# A nanobody against a Hyphomicrobiales helix-turn-helix protein

The site posed a problem of mixed chemistry: a nonpolar patch of helical side chains lay between a loop carrying an arginine and an acidic C-terminal tail. A binder had to cover that patch while accommodating opposite charges at its edges. The target was a helix-turn-helix domain-containing protein from Hyphomicrobiales, possibly a single domain of it, and the binder was a 124-residue nanobody. All structures were modeled, so every effect on binding is a prediction and not a measurement.

Target sequence: MPEATESLDLVWGVEEIGKLIGRNYRQTYHMIKTGHLPMVKQFGERYVVSRKKLIAAFTEEDAA

Starting nanobody: DVQLVESGGGLVQAGGSLRLSCAASGFTLSDYDMYWGRQAPGKGREWVSGIIAGGGITAYASSVKGRFTISRDNAKNTLYLQMNNLKPEDTALYYCARRTSPYPRPRGGLGYHWGQGTQVTVSS

Folding the sequences together gives this model.
């Protein structure tokens, strides 16, 4: 909500990703490193993901 | 023992409302991503709604968005589905589900614990 503008719905960084999925930093980082979050991409030194794709992966049953 | 027990189904006229409950035991509800699905006669299972562990971000199938609300009461360890403005096409067996893993995309049906379901029948 504090985000005033966006042209892309991206979430940057392990901490912010974790907040969306209800997991702490360590849990989130572990999932990324072990390939359990394939929608998360590394862009330079930072991790990034589409907010919609991340939420869908955790809220939808049998995501293809 | 993980158990999920749905209740609150019944017969209702179109335009009516029902609130479904899913009593969870054997685990702490808020630690898991939770789901409502439904199955109409002669059709496959359809995802209806989900709620993420912890913070509780929710999502809905387009067919129910704006009419249904998923929620949970952590003190009662119970998941809810408030269904408003019901339509005949909402007639189905409704079930709640929990993933067996904290990760997305579990393998097949073995990746979920399912309730037995509660029947919702919407007459026109």
């Amino acid at each position: 909500m504090p985000e005033a503008t966006e042209s892309l719905d991206l979430v940057w960084g392990v901490e912010e990703i974790g907040k969306l999925i209800g997991r702490n930093y360590r849990q989130t980082y572990h999932m990324i490193k072990t390939g359990h979050l394939p929608m998360v991409k590394q862009f330079g030194e930072r991790y990034v993901v589409s907010r919609k794709k991340l939420i869908a992966a955790f809220t939808e049953e049998d995501a293809a | 023992d993980v158990q999920l027990v749905e209740s609150g189904g019944g017969l209702v006229q179109a335009g009516g409302s029902l609130r479904l409950s899913c009593a969870a035991s054997g685990f702490t509800l808020s630690d898991y991503d939770m789901y409502w699905g439904r199955q109409a006669p002669g059709k496959g299972r359809e995802w209806v709604s989900g709620i993420i562990a912890g913070g509780g971000i929710t999502a809905y199938a387009s067919s129910v968005k704006g009419r249904f609300t998923i929620s949970r009461d952590n003190a009662k360890n119970t998941l809810y589905l408030q269904m408003n403005n019901l339509k005949p096409e909402d007639t189905a067996l409704y079930y709640c589900a929990r993933r067996t893993s904290p990760y997305p995309r579990p393998r097949g049906g073995l990746g979920y614990h399912w309730g037995q379901g509660t029947q919702v029948t919407v007459s026109s």

Numbering runs sequentially along each chain, without an antibody scheme. Mutations were all in the binder, and each variant was compared with the parent sequence, meaning the best design up to that point.

In the starting model, I52, I57 and A59 of CDR2 covered the helical patch, and D33 of CDR1 formed a salt bridge with target R23. Binder Y35, W47 and R99 hydrogen-bonded to the target backbone where the last helix ran into the tail. In CDR3, Y103 lay against target M31 and H36, and P104 against target L37, A57 and F58.

## CDR2 and the base of CDR3

After G54R/G55S/Y112G, the predicted affinity for the target was higher. The two CDR2 glycines had only grazed target G22, whereas R54 hydrogen-bonded to its backbone and S55 to that of target L20. In CDR3, G112 gave up the tyrosine's contacts with target E61 and D62, and binder Y35 also lost its hold on target F58, T59 and E60. The new bonds may have outweighed these losses and the approach of R54 to the like-charged target R23, although no mutation was isolated. This variant became the parent sequence.

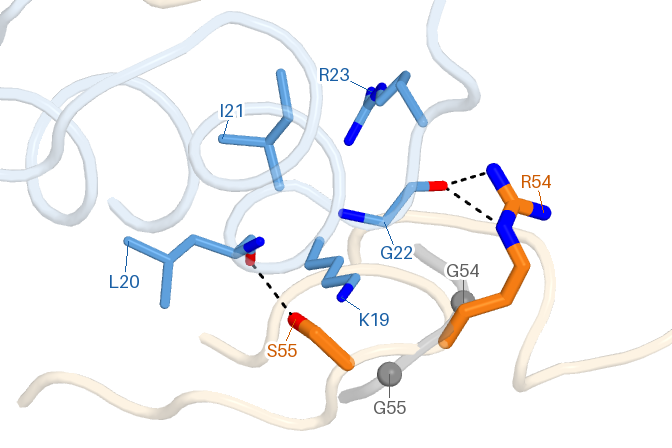
G54R and G55S beside target K19 through R23, with old side chains in gray, new ones in orange and target residues in blue. These views use one predicted model apiece and draw its polar contacts as dashes; some don't hold up in repeat predictions, and the text doesn't count them.

## CDR3 and the end of the last helix

R99V/P102Q/P104L/P106R was a large predicted loss for binding. In the parent sequence, R99 bonded to the backbone of target F58 and E60 and paired with target D62, none of which a valine side chain can do. P104 had rested on target H36, L37, A57 and F58, while the other two prolines were peripheral. Replacing all three may also have loosened CDR3, but the variant could not be placed reliably on the target.

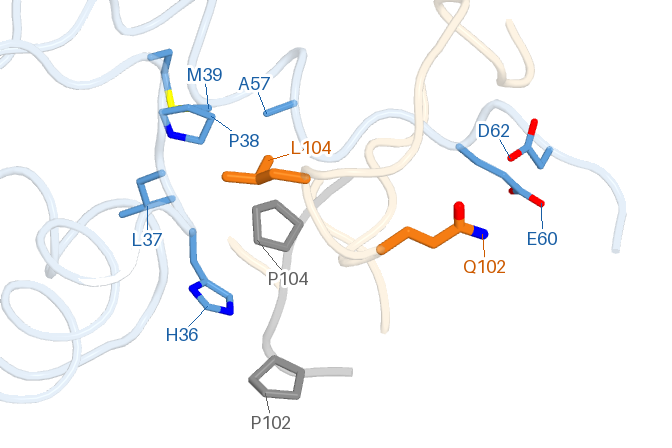
P104L and P102Q, with target residues including H36, L37, A57 and E60.

For D33N/S55G/R99N/R107G, binding was expected to be far weaker than that of the parent sequence. The mutations neutralized the partners of target R23 and D62 and removed the serine that bonded to target L20. Binder R107 had merely brushed the tail. No dependable complex emerged, and the damage could not be divided among the four changes.

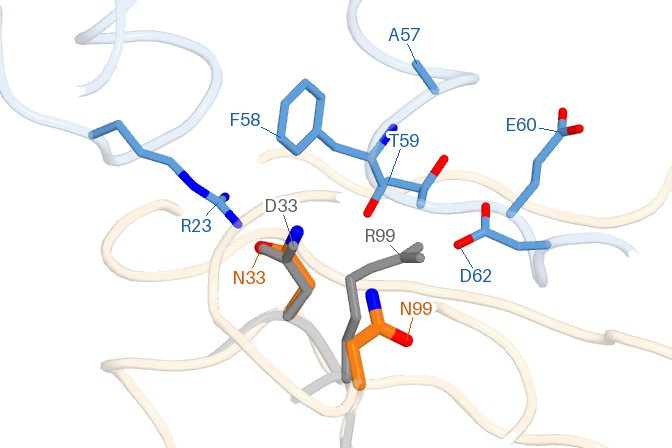
R99N and D33N laid onto the earlier design's pose, near target R23, A57 through E60, and D62.

Predicted affinity after R99I stood far below that of the parent sequence. This single CDR3 change was enough to leave the binding mode uncertain. Isoleucine is branched and nonpolar, lacking both the charge that suited target D62 and the hydrogen-bond donors that suited the backbone at the helix end.

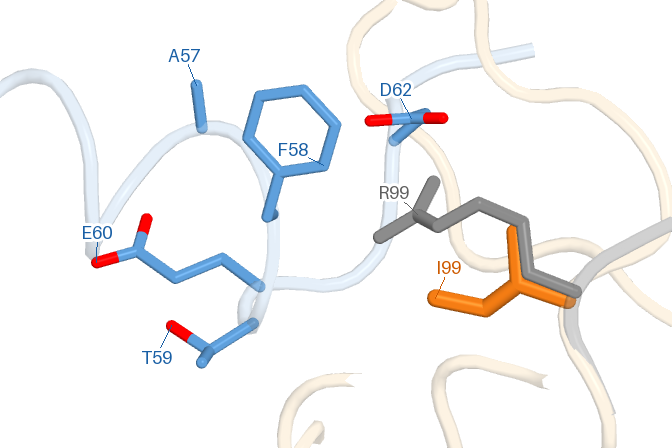
R99I laid onto the earlier design's pose, beside target A57 through E60 and D62.

After A59I/R99S/G108P, the computed affinity was much lower. Binder A59 in CDR2 had sat against target T59, and G108 in CDR3 had skimmed target D62. Added bulk or stiffness might have hurt at either place, but there was no trustworthy complex to inspect. Shortening R99 to a neutral serine could plausibly have sufficed.

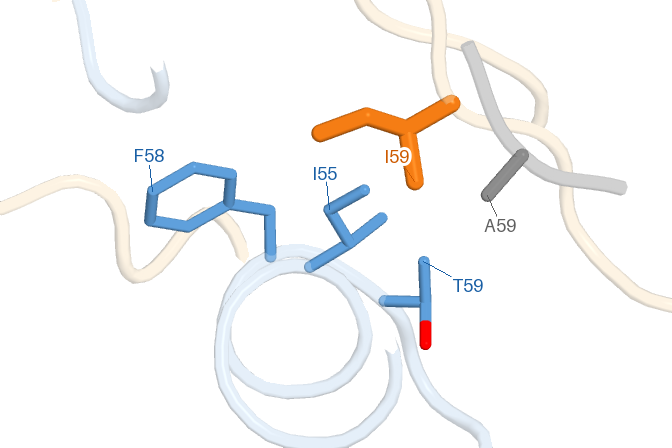
A59I with target I55, F58 and T59.

R99S/P102F/Y103G/R105F was modeled as a heavy loss for binding. Besides R99, it removed R105, which had formed a salt bridge with target E60, and the Y103 ring that met target H36. The model settled on no convincing arrangement. The new phenylalanines presumably could not make up for two positive charges lost beside an acidic tail. None of these variants lacking R99 was carried forward.

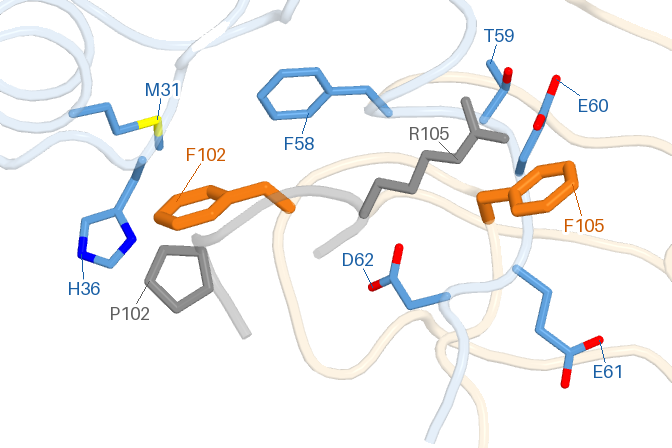
R105F and P102F laid onto the earlier design's pose, with target M31, H36 and F58 through D62.

## The glycine turn and the acidic tail

For L29I/R54G/G112Y, binding was expected to be weaker than that of the parent sequence. G54 lost the backbone bond to target G22, the restored Y112 only grazed target E60, and CDR1 position 29 stayed out of contact. Binder Y35 recovered its contacts with target F58, T59 and E60, but that did not compensate. The result was consistent with a useful bond from position 54, and the parent sequence was retained.

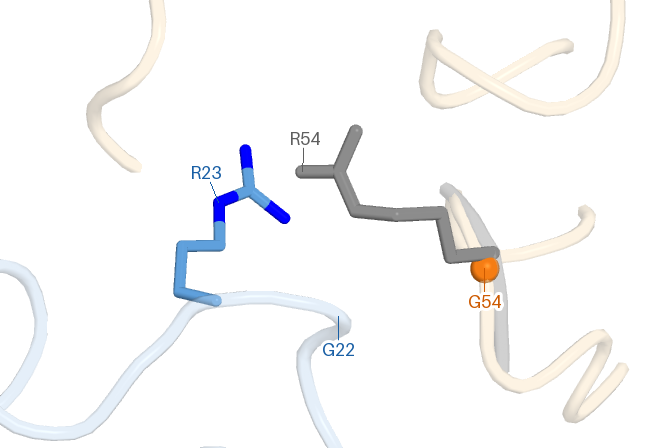
R54G beside target G22 and R23.

Computed affinity after Y35R stood above that of the parent sequence. The CDR1 tyrosine had simply leaned on target E61, whereas arginine kept that contact and added a salt bridge. Elsewhere, binder R99 lost its bond to the backbone of target F58 and came near the like charge of target R23. Pairing with the glutamate was apparently worth those costs, and Y35R was carried forward.

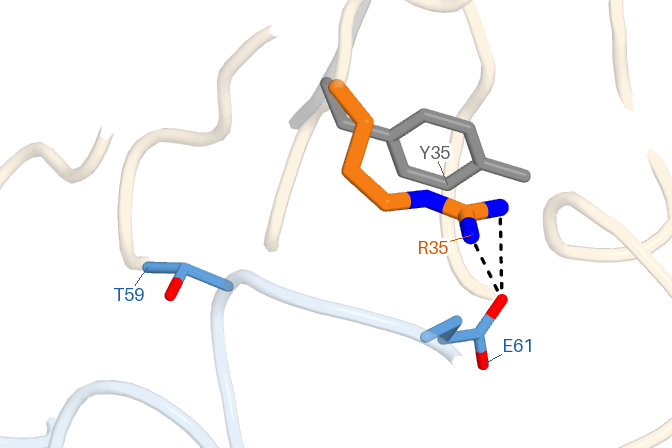
Y35R with target T59 and E61.

After L29I/T100I/S101T/G109M, the predicted affinity was higher. In CDR3, G109 had scarcely reached target E61, but M109 lay against target D62 and hydrogen-bonded to it through its own backbone. The other three positions made no lasting target contact before or after. Binder R99 now engaged both the backbone of target F58 and the charge of target D62, and Y103 gained a hydrogen bond to target H36, while P104 left target L37. This suggested a better-seated CDR3, without showing which mutation was responsible. All four entered the parent sequence.

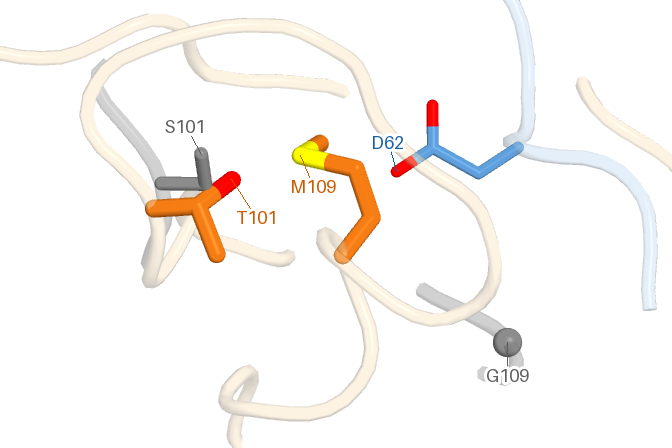
G109M and S101T, with the old binder laid onto the new pose and target D62 drawn.

R35Y/R54N/M109G/G112F was a large computed loss for binding. Y35 regained its earlier contacts but surrendered the salt bridge to target E61, G109 let go of target D62, and R99 lost its bonds to target F58 and D62. N54 preserved the bond to target G22, and F112 settled against target E61. The likeliest reading was that aromatic contact along the tail poorly replaced charge pairing and hydrogen bonds. The variant was dropped.

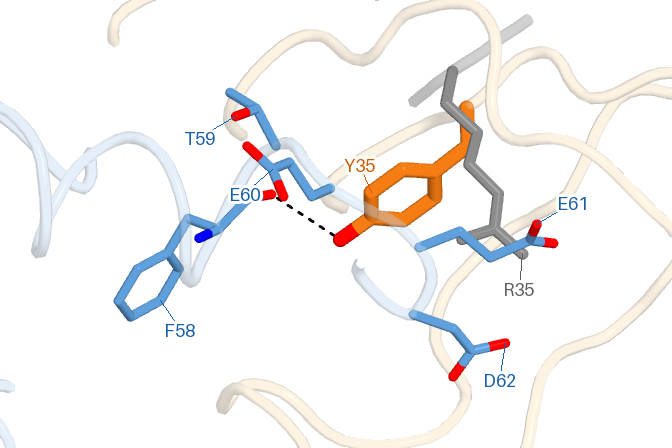
R35Y alongside target F58 through D62.

## CDR2 and the nonpolar patch

For G50D/I52M/A59V, binding was expected to be far weaker than that of the parent sequence. D50 put a negative charge near target E60, M52 lost the isoleucine's contact with target T59, and V59 touched the helix only lightly. The binder shifted: R35 switched from target E61 to E60, and framework W47 lost its bond to the backbone of target T59. Repulsion and a poorer steric fit could both have contributed, and none of the three mutations was kept.

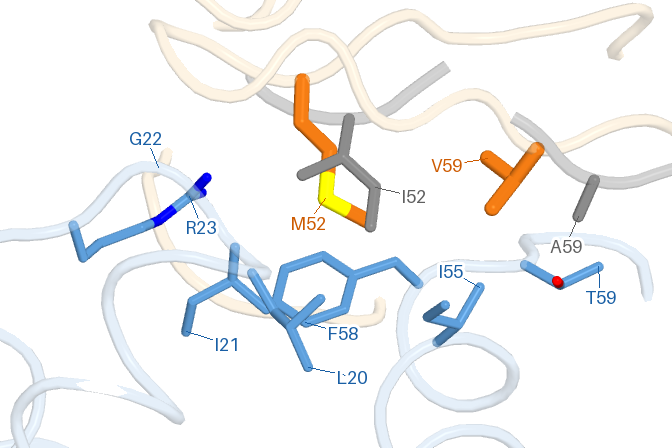
I52M and A59V, with target residues including I21, I55, F58 and T59.

## CDR1 and CDR3 around target R23, H36 and F58

Modeled affinity after D33P stood far below that of the parent sequence. Proline removed the carboxylate that paired with target R23 and may also have distorted the CDR1 backbone. With no reliable bound structure, the two effects could not be separated.

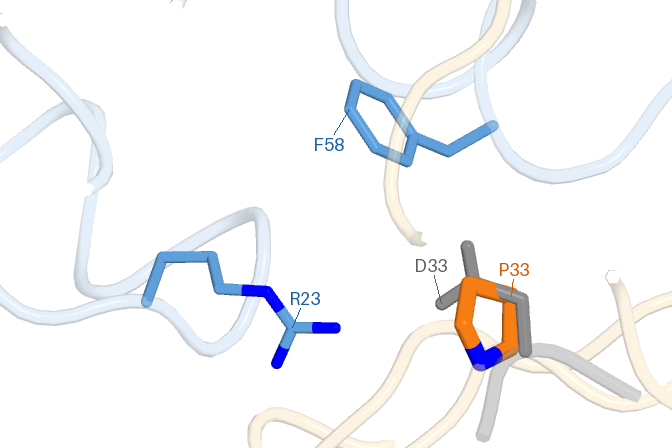
D33P with target R23 and F58.

After D33N/Y103M/P104A/G108Y, the predicted affinity was much lower. The variant removed the acid facing target R23, the aromatic ring at target M31 and H36, and the proline against target A57 and F58. It also put a bulky residue at G108, whose backbone had bonded to target D62. Its placement was too uncertain for any new contacts to be read.

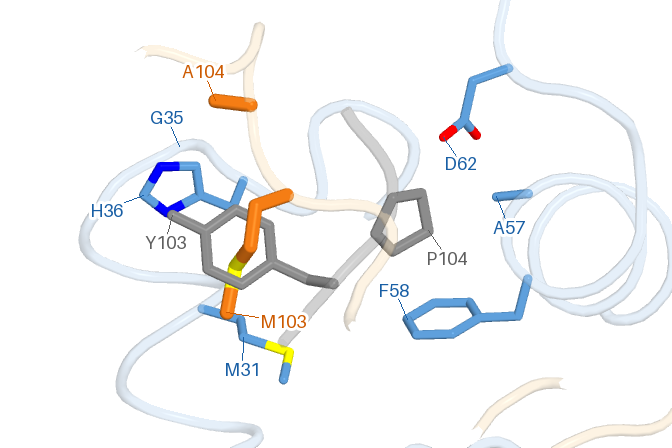
Y103M and P104A laid onto the earlier design's pose, with target residues including M31, H36, A57 and F58.

R99K was a predicted loss for binding. Lysine kept the charge but only brushed target A57 and F58, making neither the backbone bond nor the salt bridge to target D62. Hydrogen bonds from binder Y103 and M109 disappeared too. The penalty was milder than for isoleucine in an earlier parent sequence, suggesting that charge helped but that arginine's reach and forked hydrogen-bonding group also mattered.

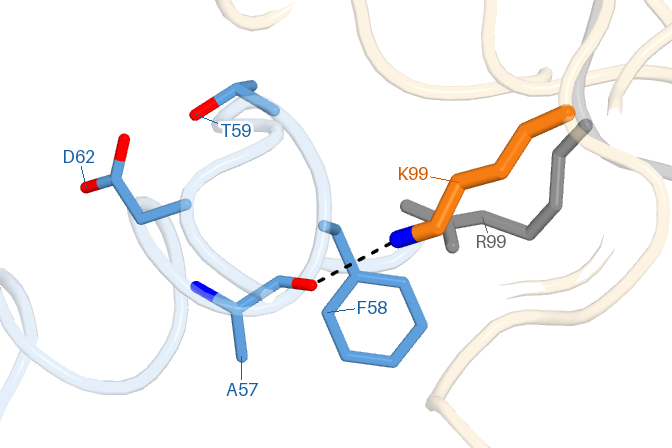
R99K beside target A57, F58, T59 and D62.

For Y103N, binding was expected to be weaker than that of the parent sequence. Tyrosine had covered target M31 and H36 and hydrogen-bonded to the histidine. Asparagine made no persistent contact, probably because it was too short. The salt bridges from binder R35 and R99 to the tail were also lost.

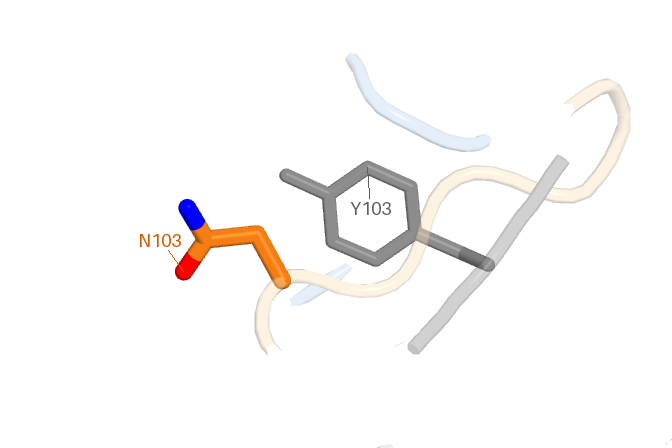
Y103N, with the old binder laid onto the new pose and no target residue close enough to draw.

Predicted affinity after Y103W stood about level with that of the parent sequence. Tryptophan reproduced the contacts with target M31 and H36, including the hydrogen bond, although binder M109 lost its backbone bond to target D62. Taken with Y103N, this suggested that the position suited a large aromatic with a polar group. The parent sequence kept its tyrosine.

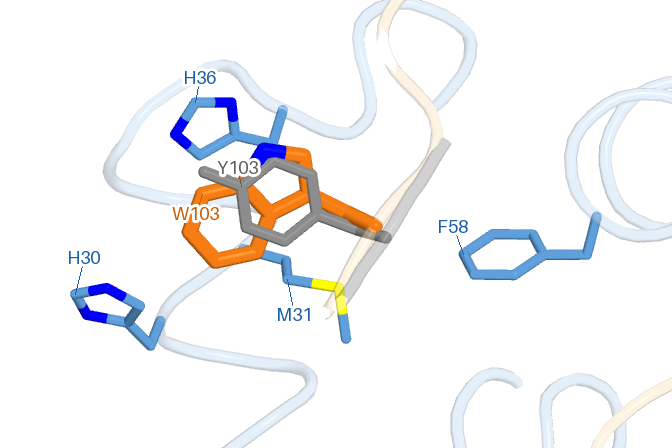
Y103W with target H30, M31, H36 and F58.

After P104M, the computed affinity was lower. Proline had fitted against target A57 and F58, but the longer methionine found no stable contact. Binder R99 lost its bonds to target F58 and D62, and Y103 traded target M31 for Q27. The proline ring may therefore have shaped CDR3 for its neighbors as well as touching the target.

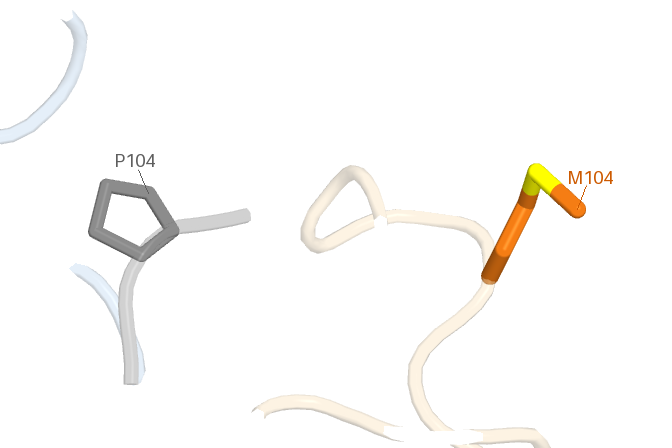
P104M, with the old binder laid onto the new pose and no target residue near enough to draw.

D33N was a large predicted loss for binding. Asparagine is close to aspartate in shape, yet it lost the salt bridge to target R23 and only grazed target F58. Binder R99 also lost its bonds to target F58 and D62. The negative charge thus appeared important in itself, perhaps partly by easing the approach of binder R99 to target R23. The parent sequence was unchanged.

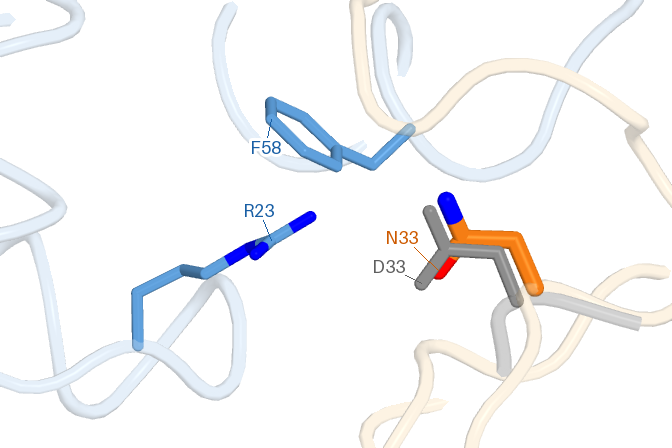
D33N with target R23 and F58.

## The whole interface

The best design carried L29I/Y35R/G54R/G55S/T100I/S101T/G109M/Y112G. It was predicted to bind far better than the starting nanobody, and its interface was modeled with confidence.

Final nanobody: DVQLVESGGGLVQAGGSLRLSCAASGFTISDYDMRWGRQAPGKGREWVSGIIARSGITAYASSVKGRFTISRDNAKNTLYLQMNNLKPEDTALYYCARRITPYPRPRGMLGGHWGQGTQVTVSS

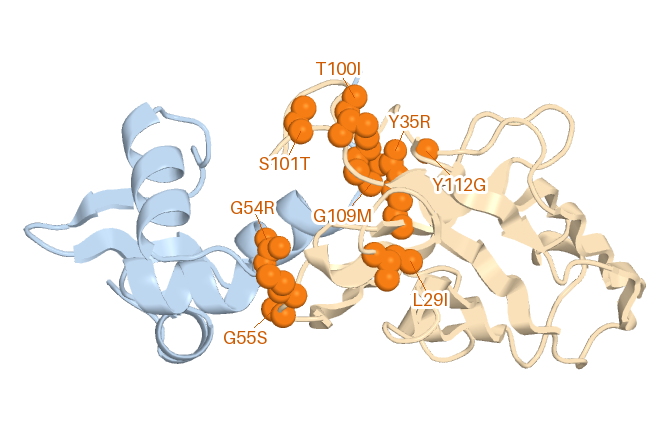
The final complex, with the target in pale blue, the binder in pale orange and side chains that differ from the start as orange spheres.

The predictions favored matching each charged edge locally: aspartate at binder position 33 for target R23, arginine at 35 for target E61, and arginine at 99 for target D62 and the backbone at the helix end. In CDR3 they also favored tyrosine or tryptophan at 103 against target M31 and H36, and proline at 104 against target A57 and F58. Single mutations supported each of these preferences.

Support came only from combined mutations for hydrogen-bonding side chains at binder positions 54 and 55, facing the backbone of target G22 and L20, and for M109 beside the tail. Binder W47, I52, I57 and A59 supplied the nonpolar cover, though none was tested alone. The predictions argued against neutralizing D33, replacing R99 even with lysine, shrinking Y103 to asparagine or exchanging P104 for a flexible chain. Less directly, they argued against placing an acid near target E60 while enlarging the CDR2 side chains that met the helix.